Interviewer: The target is a nucleotidyltransferase from Bacteroidia: MREDAKDQTRLLHILEAIDNICEFTEGVSFNEYKSNKILRFAIIKNLEIVGEAAYLITKTFRSSYPEIEWDAMIGMRHVLVHGYYQIKDEIVWATIQTELVPLKEKIKQCQTKDSVTNEN

The starting design is a 65-residue minibinder: SILERMIYLLKLLIQALDDAKEEKKNSDDDDDEEIEEYIEDILILIRVVIRRIRKIVEKIIKENQ

Co-folded model of the target and the binder:
């Protein structure tokens, strides 16, 4: 089905967005992040991409991978887009530090590429 | 440690929840739906973070038995 074929593209968009965030924040302190408005907007845009791509992945695909927190990716986009800026910088930074690498690894396992050596 | 960072994130989310609830007390009827959606989104994130913390703690407890 055509929507199923698009799921792999959406997974790639999630991975690319995570890679961008990791690249942009490498060697960056929280104080540097807070003082750099352009960096903060770039990070938020990539988090929106993660949430939007997760929202568009088919229900069938999401049901096949329940270990992935699809609702959290979608909800995080809502909090980041609709939230007020008062505590937002701290939440965004903490999310980057704790959630993105584990998410990236789970998403890689969903791709059509074989992540397990087939011995038998 | 990853557990310490996740507990910090949980504290931040709880603070955001408390701030949103305080804002709701002061809101007019028209603003309540927007604030309630924001509160619901924060609660979703809190639930996920708590679930991940529980899994990490359960793993630590099993390894120490």
């Amino acid at each position: 089905m055509r929507e199923d074929a698009k799921d792999q593209t959406r997974l790639l968009h999630i991975l690319e967005a995570i890679d961008n965030i990791c690249e942009f924040t490498e060697g960056v302190s929280f104080n540097e992040y807070k003082s750099n408005k352009i960096l903060r907007f770039a990070i938020i845009k990539n988090l929106e991409i993660v949430g939007e791509a997760a929202y568009l992945i088919t229900k069938t695909f999401r049901s096949s991978y329940p270990e992935i927190e699809w609702d959290a990716m979608i909800g995080m986009r809502h909090v980041l887009v609709h939230g007020y800026y008062q505590i937002k910088d701290e939440i965004v930074w903490a999310t980057i530090q704790t959630e993105l690498v584990p998410l990236k690894e789970k998403i890689k396992q969903c791709q059509t590429k074989d992540s397990v050596t087939n011995e038998n | 440690s990853i557990l310490e960072r996740m507990i910090y994130l949980l504290k931040l989310l709880i603070q955001a929840l408390d701030d949103a609830k305080e804002e709701k007390k002061n809101s007019d009827d028209d603003d309540d739906e927007e604030i309630e959606e924001y509160i619901e989104d924060i609660l979703i994130l809190i639930r996920v973070v708590i679930r991940r913390i529980r899994k990490i703690v359960e793993k630590i407890i099993k390894e120490n038995q």

How does it sit?

Designer: Two helices lie against a largely helical site. On the first, binder residues Ile2, Arg5 and Met6 gather around the target's Thr98, while Leu9 meets Ala94 and Leu12 meets Ile91. On the second, Leu45 covers the target's Ala72, Met76 and Val79, and Arg52 pairs with Glu99. Throughout, residues numbered above 65 are the target's and the rest are the binder's. Every structure and outcome here is computed, with no binding measured.

Interviewer: Should I prioritize Ala16Leu?

Designer: Yes, predicted binding rises greatly. Alanine on the first helix only grazes the target's Ile87 and Ile91, whereas leucine rests against Tyr85 and Ile91, probably filling a hydrophobic gap. Binder residues Glu23 and Glu34 also gain hydrogen bonds to His82. This becomes the parent sequence, against which variants are compared.

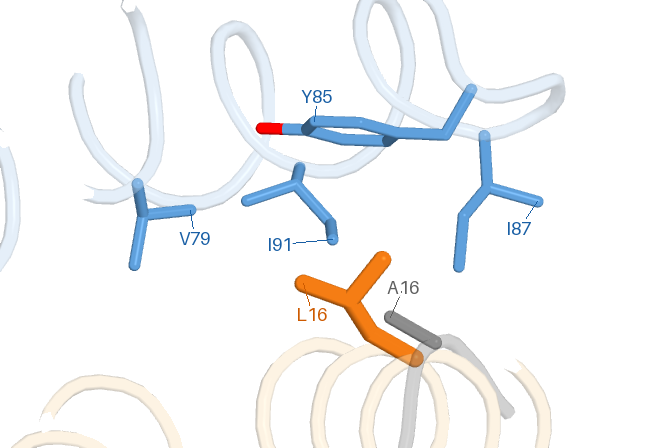
Ala16Leu beside Val79, Tyr85, Ile87 and Ile91, with the old side chain gray, the new one orange and target residues blue. Only one of the repeated predictions is pictured each time, with dashes for its possible hydrogen bonds; some don't hold up in repeat predictions, and the text doesn't count them.

Interviewer: What does Ile2Met/Glu23Lys do to affinity?

Designer: It leaves predicted affinity about the same. Methionine touches Thr98 just as isoleucine does. Both hydrogen bonds to His82 disappear while the second helix gains some packing, so those bonds may be dispensable. The parent sequence stays.

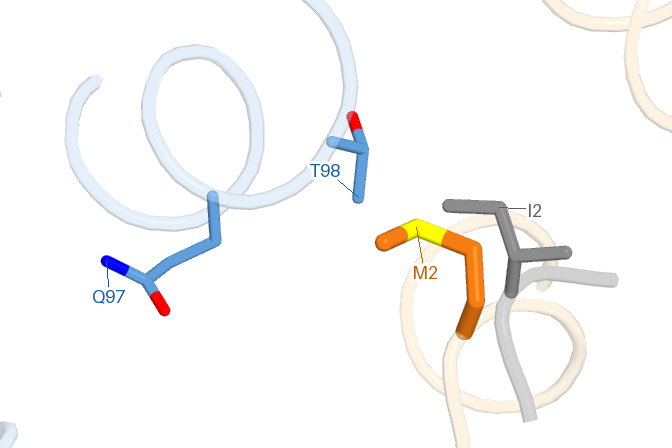
Ile2Met near the target's Gln97 and Thr98.

Interviewer: Is Leu9Phe/Leu12Ala worth pursuing?

Designer: No, it is predicted to bind far worse. Phenylalanine reaches beyond Ala94 to Thr95 and Glu99, while alanine gives up leucine's packing against Glu90 and most of its contact with Ile91. Crowding at one position or a cavity at the other could be responsible.

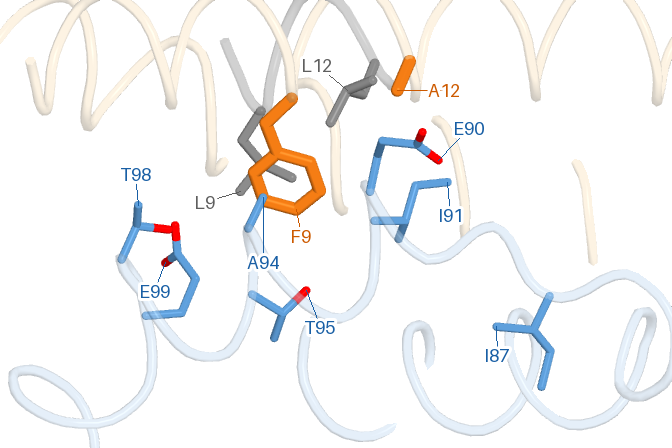
Leu9Phe/Leu12Ala among the target's Ile87, Glu90, Ile91, Ala94, Thr95, Thr98 and Glu99.

Interviewer: Does Asp41Asn/Val48Tyr deserve priority?

Designer: Yes, predicted binding rises. On the second helix, asparagine stays against Gly75 and His78 but loses aspartate's hydrogen bond to His78. Tyrosine keeps valine's contacts with Glu69 and Ala72 and extends to Glu99, adding packing and a hydrogen bond. That reach may help, though the two effects aren't separated. Both mutations enter the parent sequence.

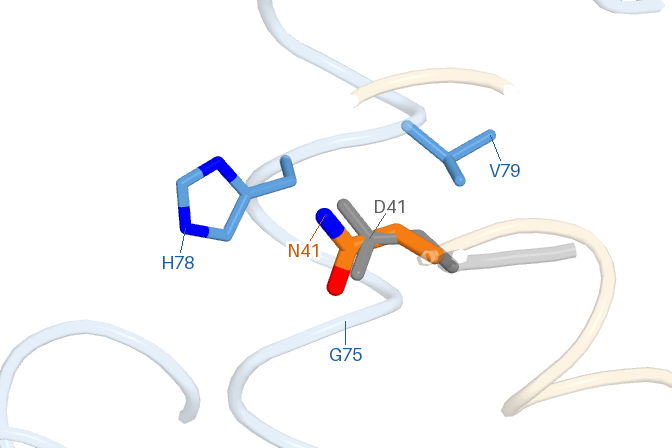
Asp41Asn beside the target's Gly75, His78 and Val79.

Interviewer: How does Met6Asn/Arg51Lys affect affinity?

Designer: It sharply reduces predicted affinity. Methionine lies against Thr98 and Glu99, but the shorter, polar asparagine only brushes Glu99. Lysine keeps arginine's charge yet fails to hold its salt bridge to Glu69. Binder residues Ile2 and Arg52 also lose contacts with Thr98. Either mutation could account for the drop.

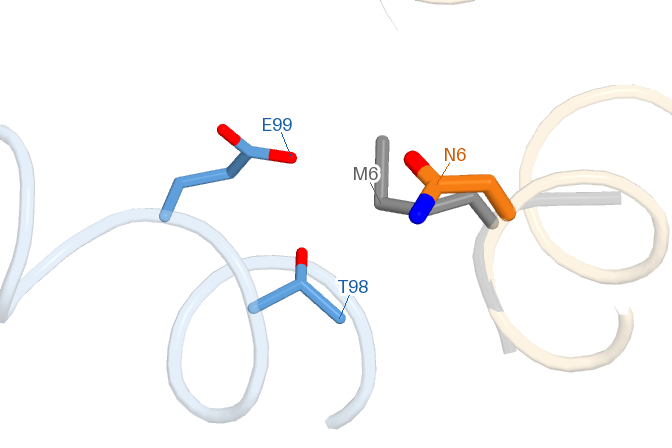
Met6Asn near the target's Thr98 and Glu99.

Interviewer: Is the Met6Val/Glu37Gly variant one to pursue?

Designer: Yes, it is expected to bind better. Valine keeps a nonpolar contact with Thr98 while letting go of Glu99, and glycine removes a glutamate that scarcely reaches His78. The binder's Arg5 gains a hydrogen bond to Gln97. These small shifts don't clearly explain the gain or say which mutation supplies it. The parent sequence takes both.

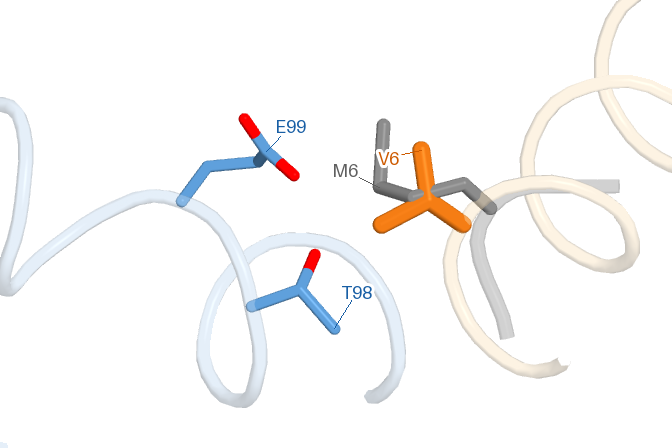
Met6Val near the target's Thr98 and Glu99.

Interviewer: Should I put Ile2Met/Tyr38Leu high on my list?

Designer: There's no particular reason to, as predicted binding hardly moves. Methionine again sits on Thr98, and leucine covers Val79 and His82 as tyrosine does. The first helix gains packing while hydrogen bonds to Gln97 and His82 go, possibly an even trade.

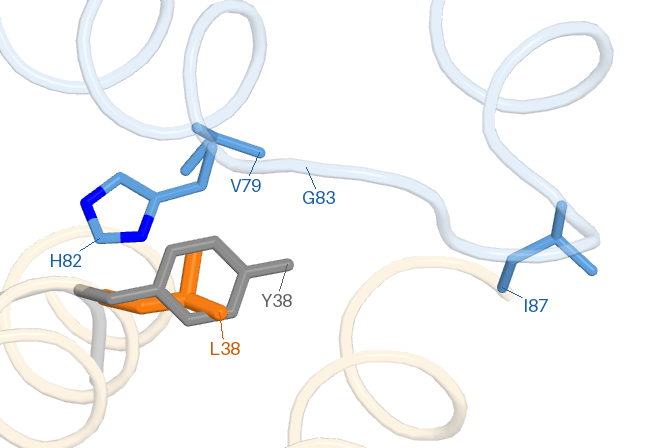
Tyr38Leu beside the target's Val79, His82, Gly83 and Ile87.

Interviewer: What happens to affinity with Tyr38Leu/Lys55Glu?

Designer: It stays about level in the prediction. Leucine again preserves the contacts with Val79 and His82. Glutamate at 55 turns a repulsion from the target's Lys106 into a salt bridge, but sits close to the negative Glu69, so the effects may cancel. The parent sequence stands.

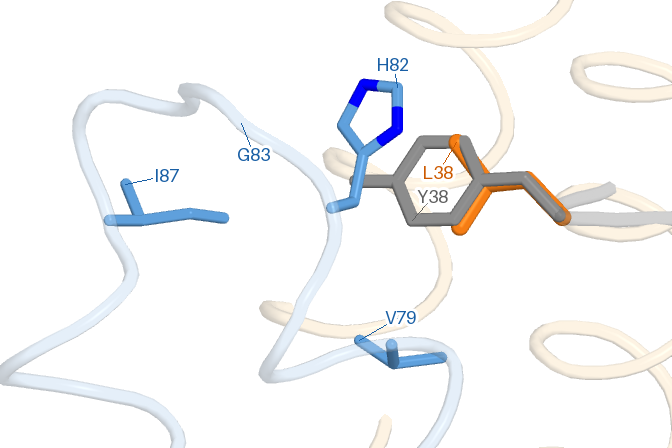
Tyr38Leu with the target's Val79, His82, Gly83 and Ile87.

Interviewer: Is Ile42Met/Arg51Gln worth following up?

Designer: No, its computed binding is much weaker. Methionine makes fuller contact with Val79 than isoleucine, but neutral glutamine loses the salt bridge to Glu69, and hydrogen bonds to Gln97 and His82 vanish too. Losing that bridge is a plausible cause, though it isn't isolated.

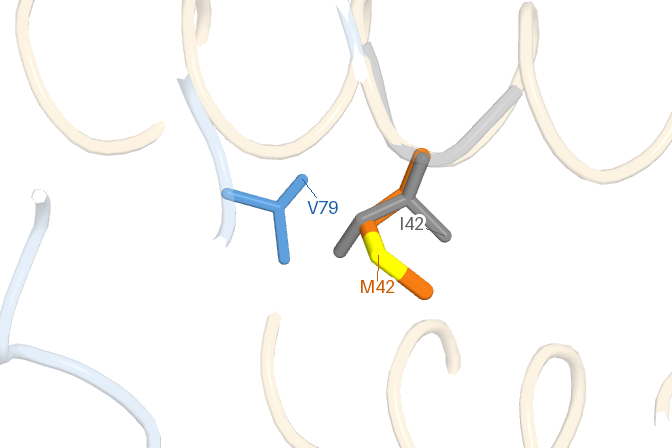
Ile42Met beside the target's Val79.

Interviewer: Should I favor Arg5Tyr/Glu23Asn?

Designer: Not particularly, since predicted binding is essentially unchanged. Tyrosine trades arginine's hydrogen bond to Gln97 for packing across Ala94 and Gln97, and keeps Thr98. Asparagine loses the bond to His82 and merely skims Gln86. Neither hydrogen bond looks essential.

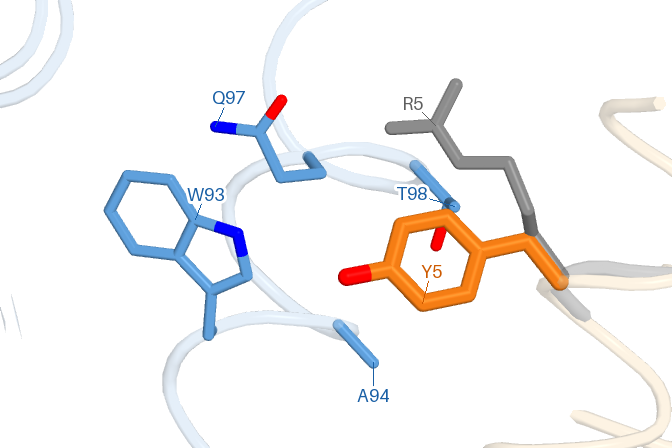
Arg5Tyr near the target's Trp93, Ala94, Gln97 and Thr98.

Interviewer: What does Gln15Glu do to affinity?

Designer: Very little, according to the prediction. A faint contact with the target's Lys88 becomes a salt bridge. That lysine is in a loop, where water and flexibility may make a charge pair worth little. The mutation isn't carried forward.

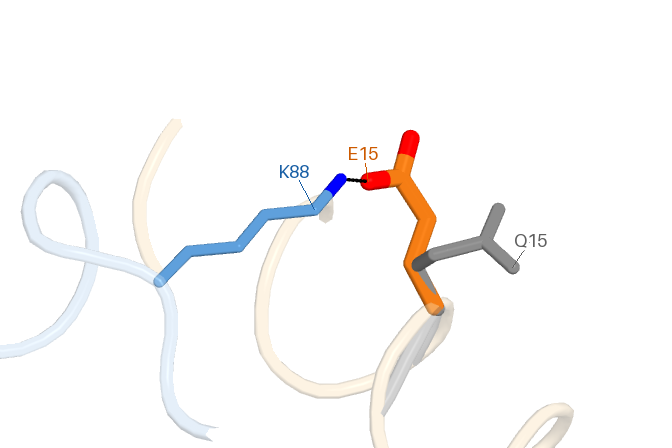
Gln15Glu beside the target's Lys88.

Interviewer: Is Leu12Ala/Ile42Lys worth pursuing?

Designer: No, predicted binding is far worse, and the binder has no reliable placement, so its new contacts can't be read. In the parent sequence, Leu12 lies against Glu90 and Ile91, and Ile42 is just within reach of Val79. Removing hydrophobic bulk and putting a charge near valine could each hurt.

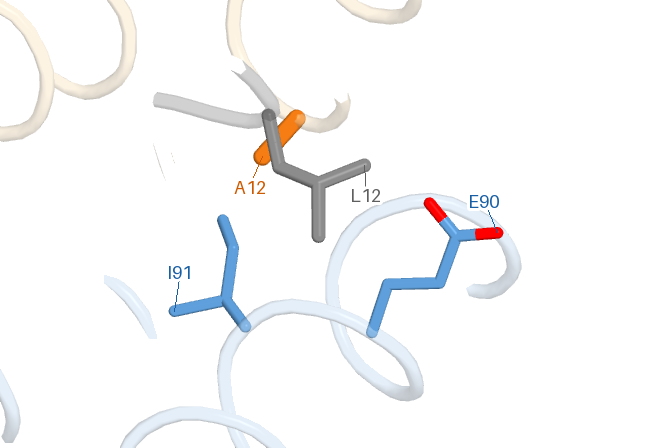
Leu12Ala near the target's Glu90 and Ile91.

Interviewer: Should I prioritize Tyr48Lys?

Designer: No, predicted binding falls. Lysine still touches Glu69 and Ala72, and replaces tyrosine's packing and hydrogen bond at Glu99 with a salt bridge. Despite the acidic neighbors, the ring's broad surface seems to be worth more than a positive charge.

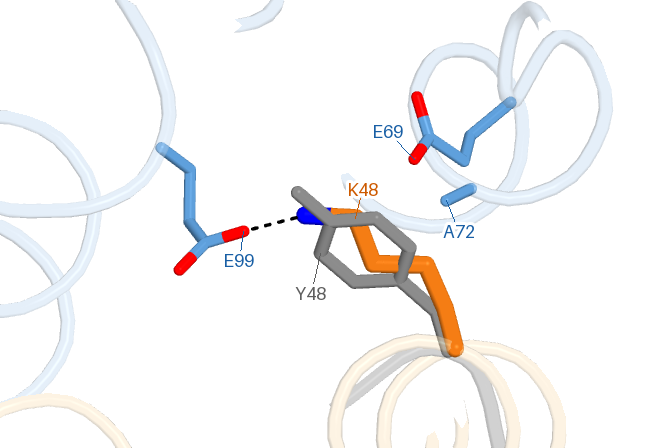
Tyr48Lys among the target's Glu69, Ala72 and Glu99.

Interviewer: How does affinity respond to Leu9Trp/Ile42Leu?

Designer: It drops steeply in the model. Tryptophan keeps Ala94, adds Thr95 and Glu99, and hydrogen-bonds to Thr95, while leucine at 42 settles against Val79. Yet hydrogen bonds to Gln97 and His82 are lost elsewhere. The large ring may disturb the fit, although the second mutation could contribute.

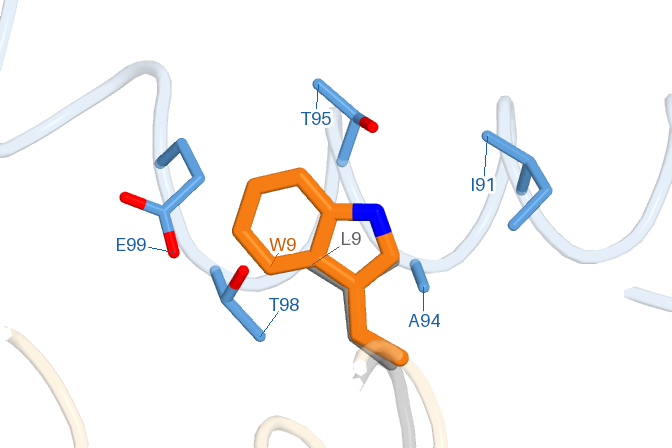
Leu9Trp among the target's Ile91, Ala94, Thr95, Thr98 and Glu99.

Interviewer: Is Leu16Asp/Arg52Tyr a variant to take further?

Designer: No, it is expected to bind much more weakly, and its position on the target is uncertain. Aspartate puts a charge where leucine meets the nonpolar Ile91. Tyrosine replaces an arginine that pairs with Glu99 and hydrogen-bonds to the backbone of Thr98. Either change could remove an anchor.

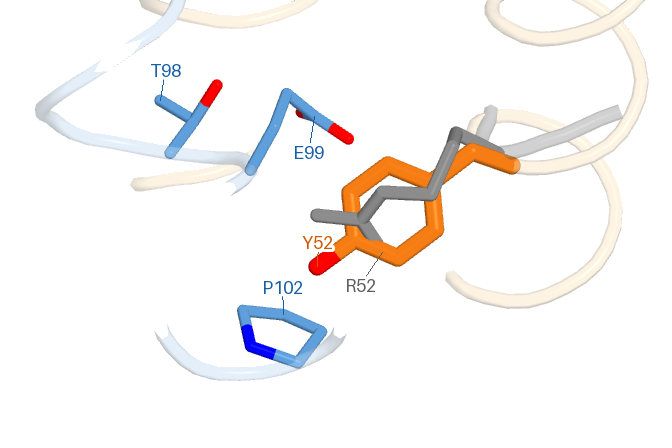
Arg52Tyr near the target's Thr98, Glu99 and Pro102, with the variant laid onto the parent sequence's pose.

Interviewer: Does Arg5Lys merit priority?

Designer: Not especially, because predicted binding holds steady. Lysine stays on Thr98 without the hydrogen bond to Gln97, again suggesting that this bond adds little.

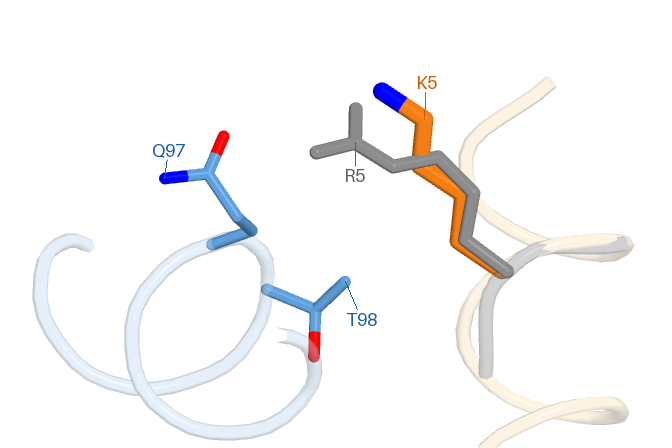
Arg5Lys near the target's Gln97 and Thr98.

Interviewer: And what does Val57Ile do to affinity?

Designer: It leaves computed affinity roughly where it is. Neither side chain on the second helix has a lasting contact with the target, which probably explains it. Arg5 loses its bond to Gln97 without apparent cost.

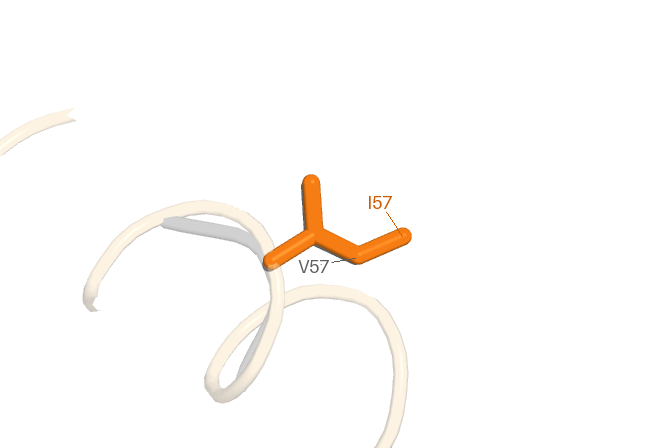
Val57Ile, with no target residue close enough to be drawn.

Interviewer: Is Leu45Trp/Arg51His worth pursuing?

Designer: No, modelled binding is far weaker. Tryptophan keeps Met76 and Val79 but leaves Ala72 and reaches Ile91 and Thr95, perhaps too much bulk for this spot. Histidine loses the salt bridge to Glu69, as the other replacements for Arg51 do, so the ring can't be singled out.

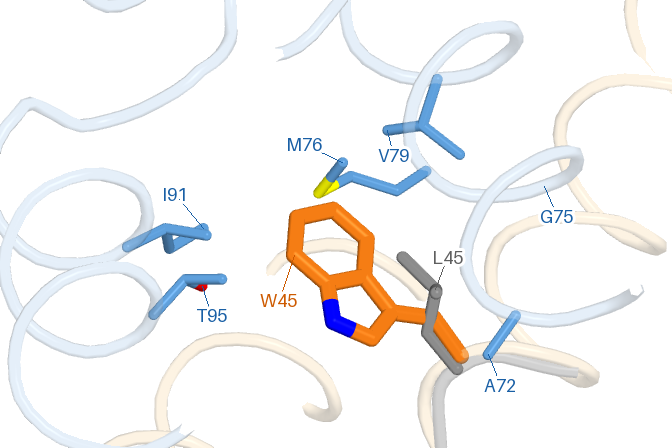
Leu45Trp among the target's Ala72, Gly75, Met76, Val79, Ile91 and Thr95.

Interviewer: Should I prioritize Leu9Ile?

Designer: No, predicted binding falls a long way. Isoleucine still touches Ala94, but the binder's Val6 loses Thr98, Arg5 loses its bond to Gln97, and Arg52 loses packing against Glu99. Branching closer to the backbone may shift how the helices sit. Together with the two aromatic replacements, this suggests position 9 needs leucine's particular shape.

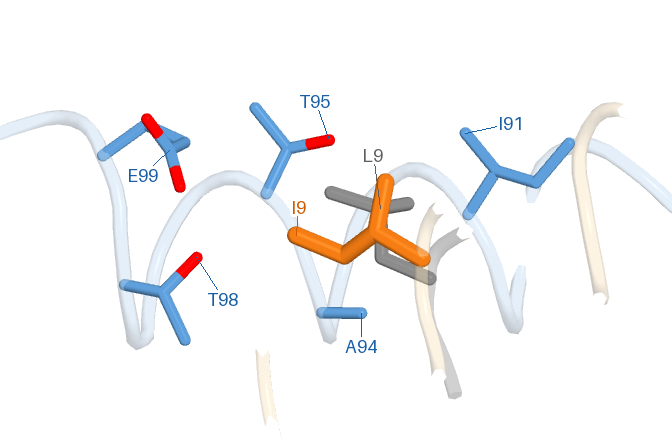
Leu9Ile among the target's Ile91, Ala94, Thr95, Thr98 and Glu99.

Interviewer: Which design comes out best?

Designer: The one carrying Met6Val/Ala16Leu/Glu37Gly/Asp41Asn/Val48Tyr: SILERVIYLLKLLIQLLDDAKEEKKNSDDDDDEEIEGYIENILILIRYVIRRIRKIVEKIIKENQ

It is predicted to bind far better than the start, with a confidently modelled interface.

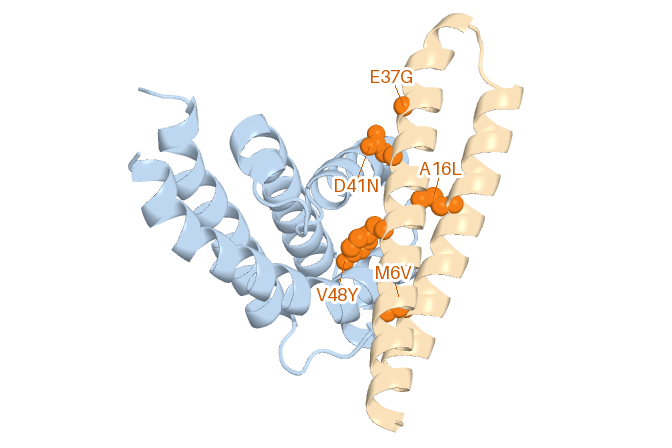
The final complex, with the target pale blue, the binder pale orange and side chains that differ from the start shown as orange spheres.

Interviewer: So what does this target want from a binder?

Designer: The predictions favor well-fitted hydrophobic side chains: Leu9 on the target's Ala94, Leu12 and Leu16 on Ile91, and Leu45 across Ala72, Met76 and Val79. They also favor a nonpolar residue such as Val6 at Thr98, Tyr48 spanning Glu69 to Glu99, and Arg51 and Arg52 pairing with those glutamates. The evidence is most direct at positions 9, 16 and 48, where single mutations isolate the effect. Binder positions 2, 5, 15, 23, 38, 55 and 57 tolerate the replacements tried, and new salt bridges to Lys88 or Lys106 bring no predicted gain.

The predictions argue against reshaping Leu9 or swapping Tyr48 for lysine. Less certainly, since these come only in pairs, they argue against shrinking Leu12, enlarging Leu45, making position 6 polar, charging position 16 or 42, and replacing Arg51 or Arg52.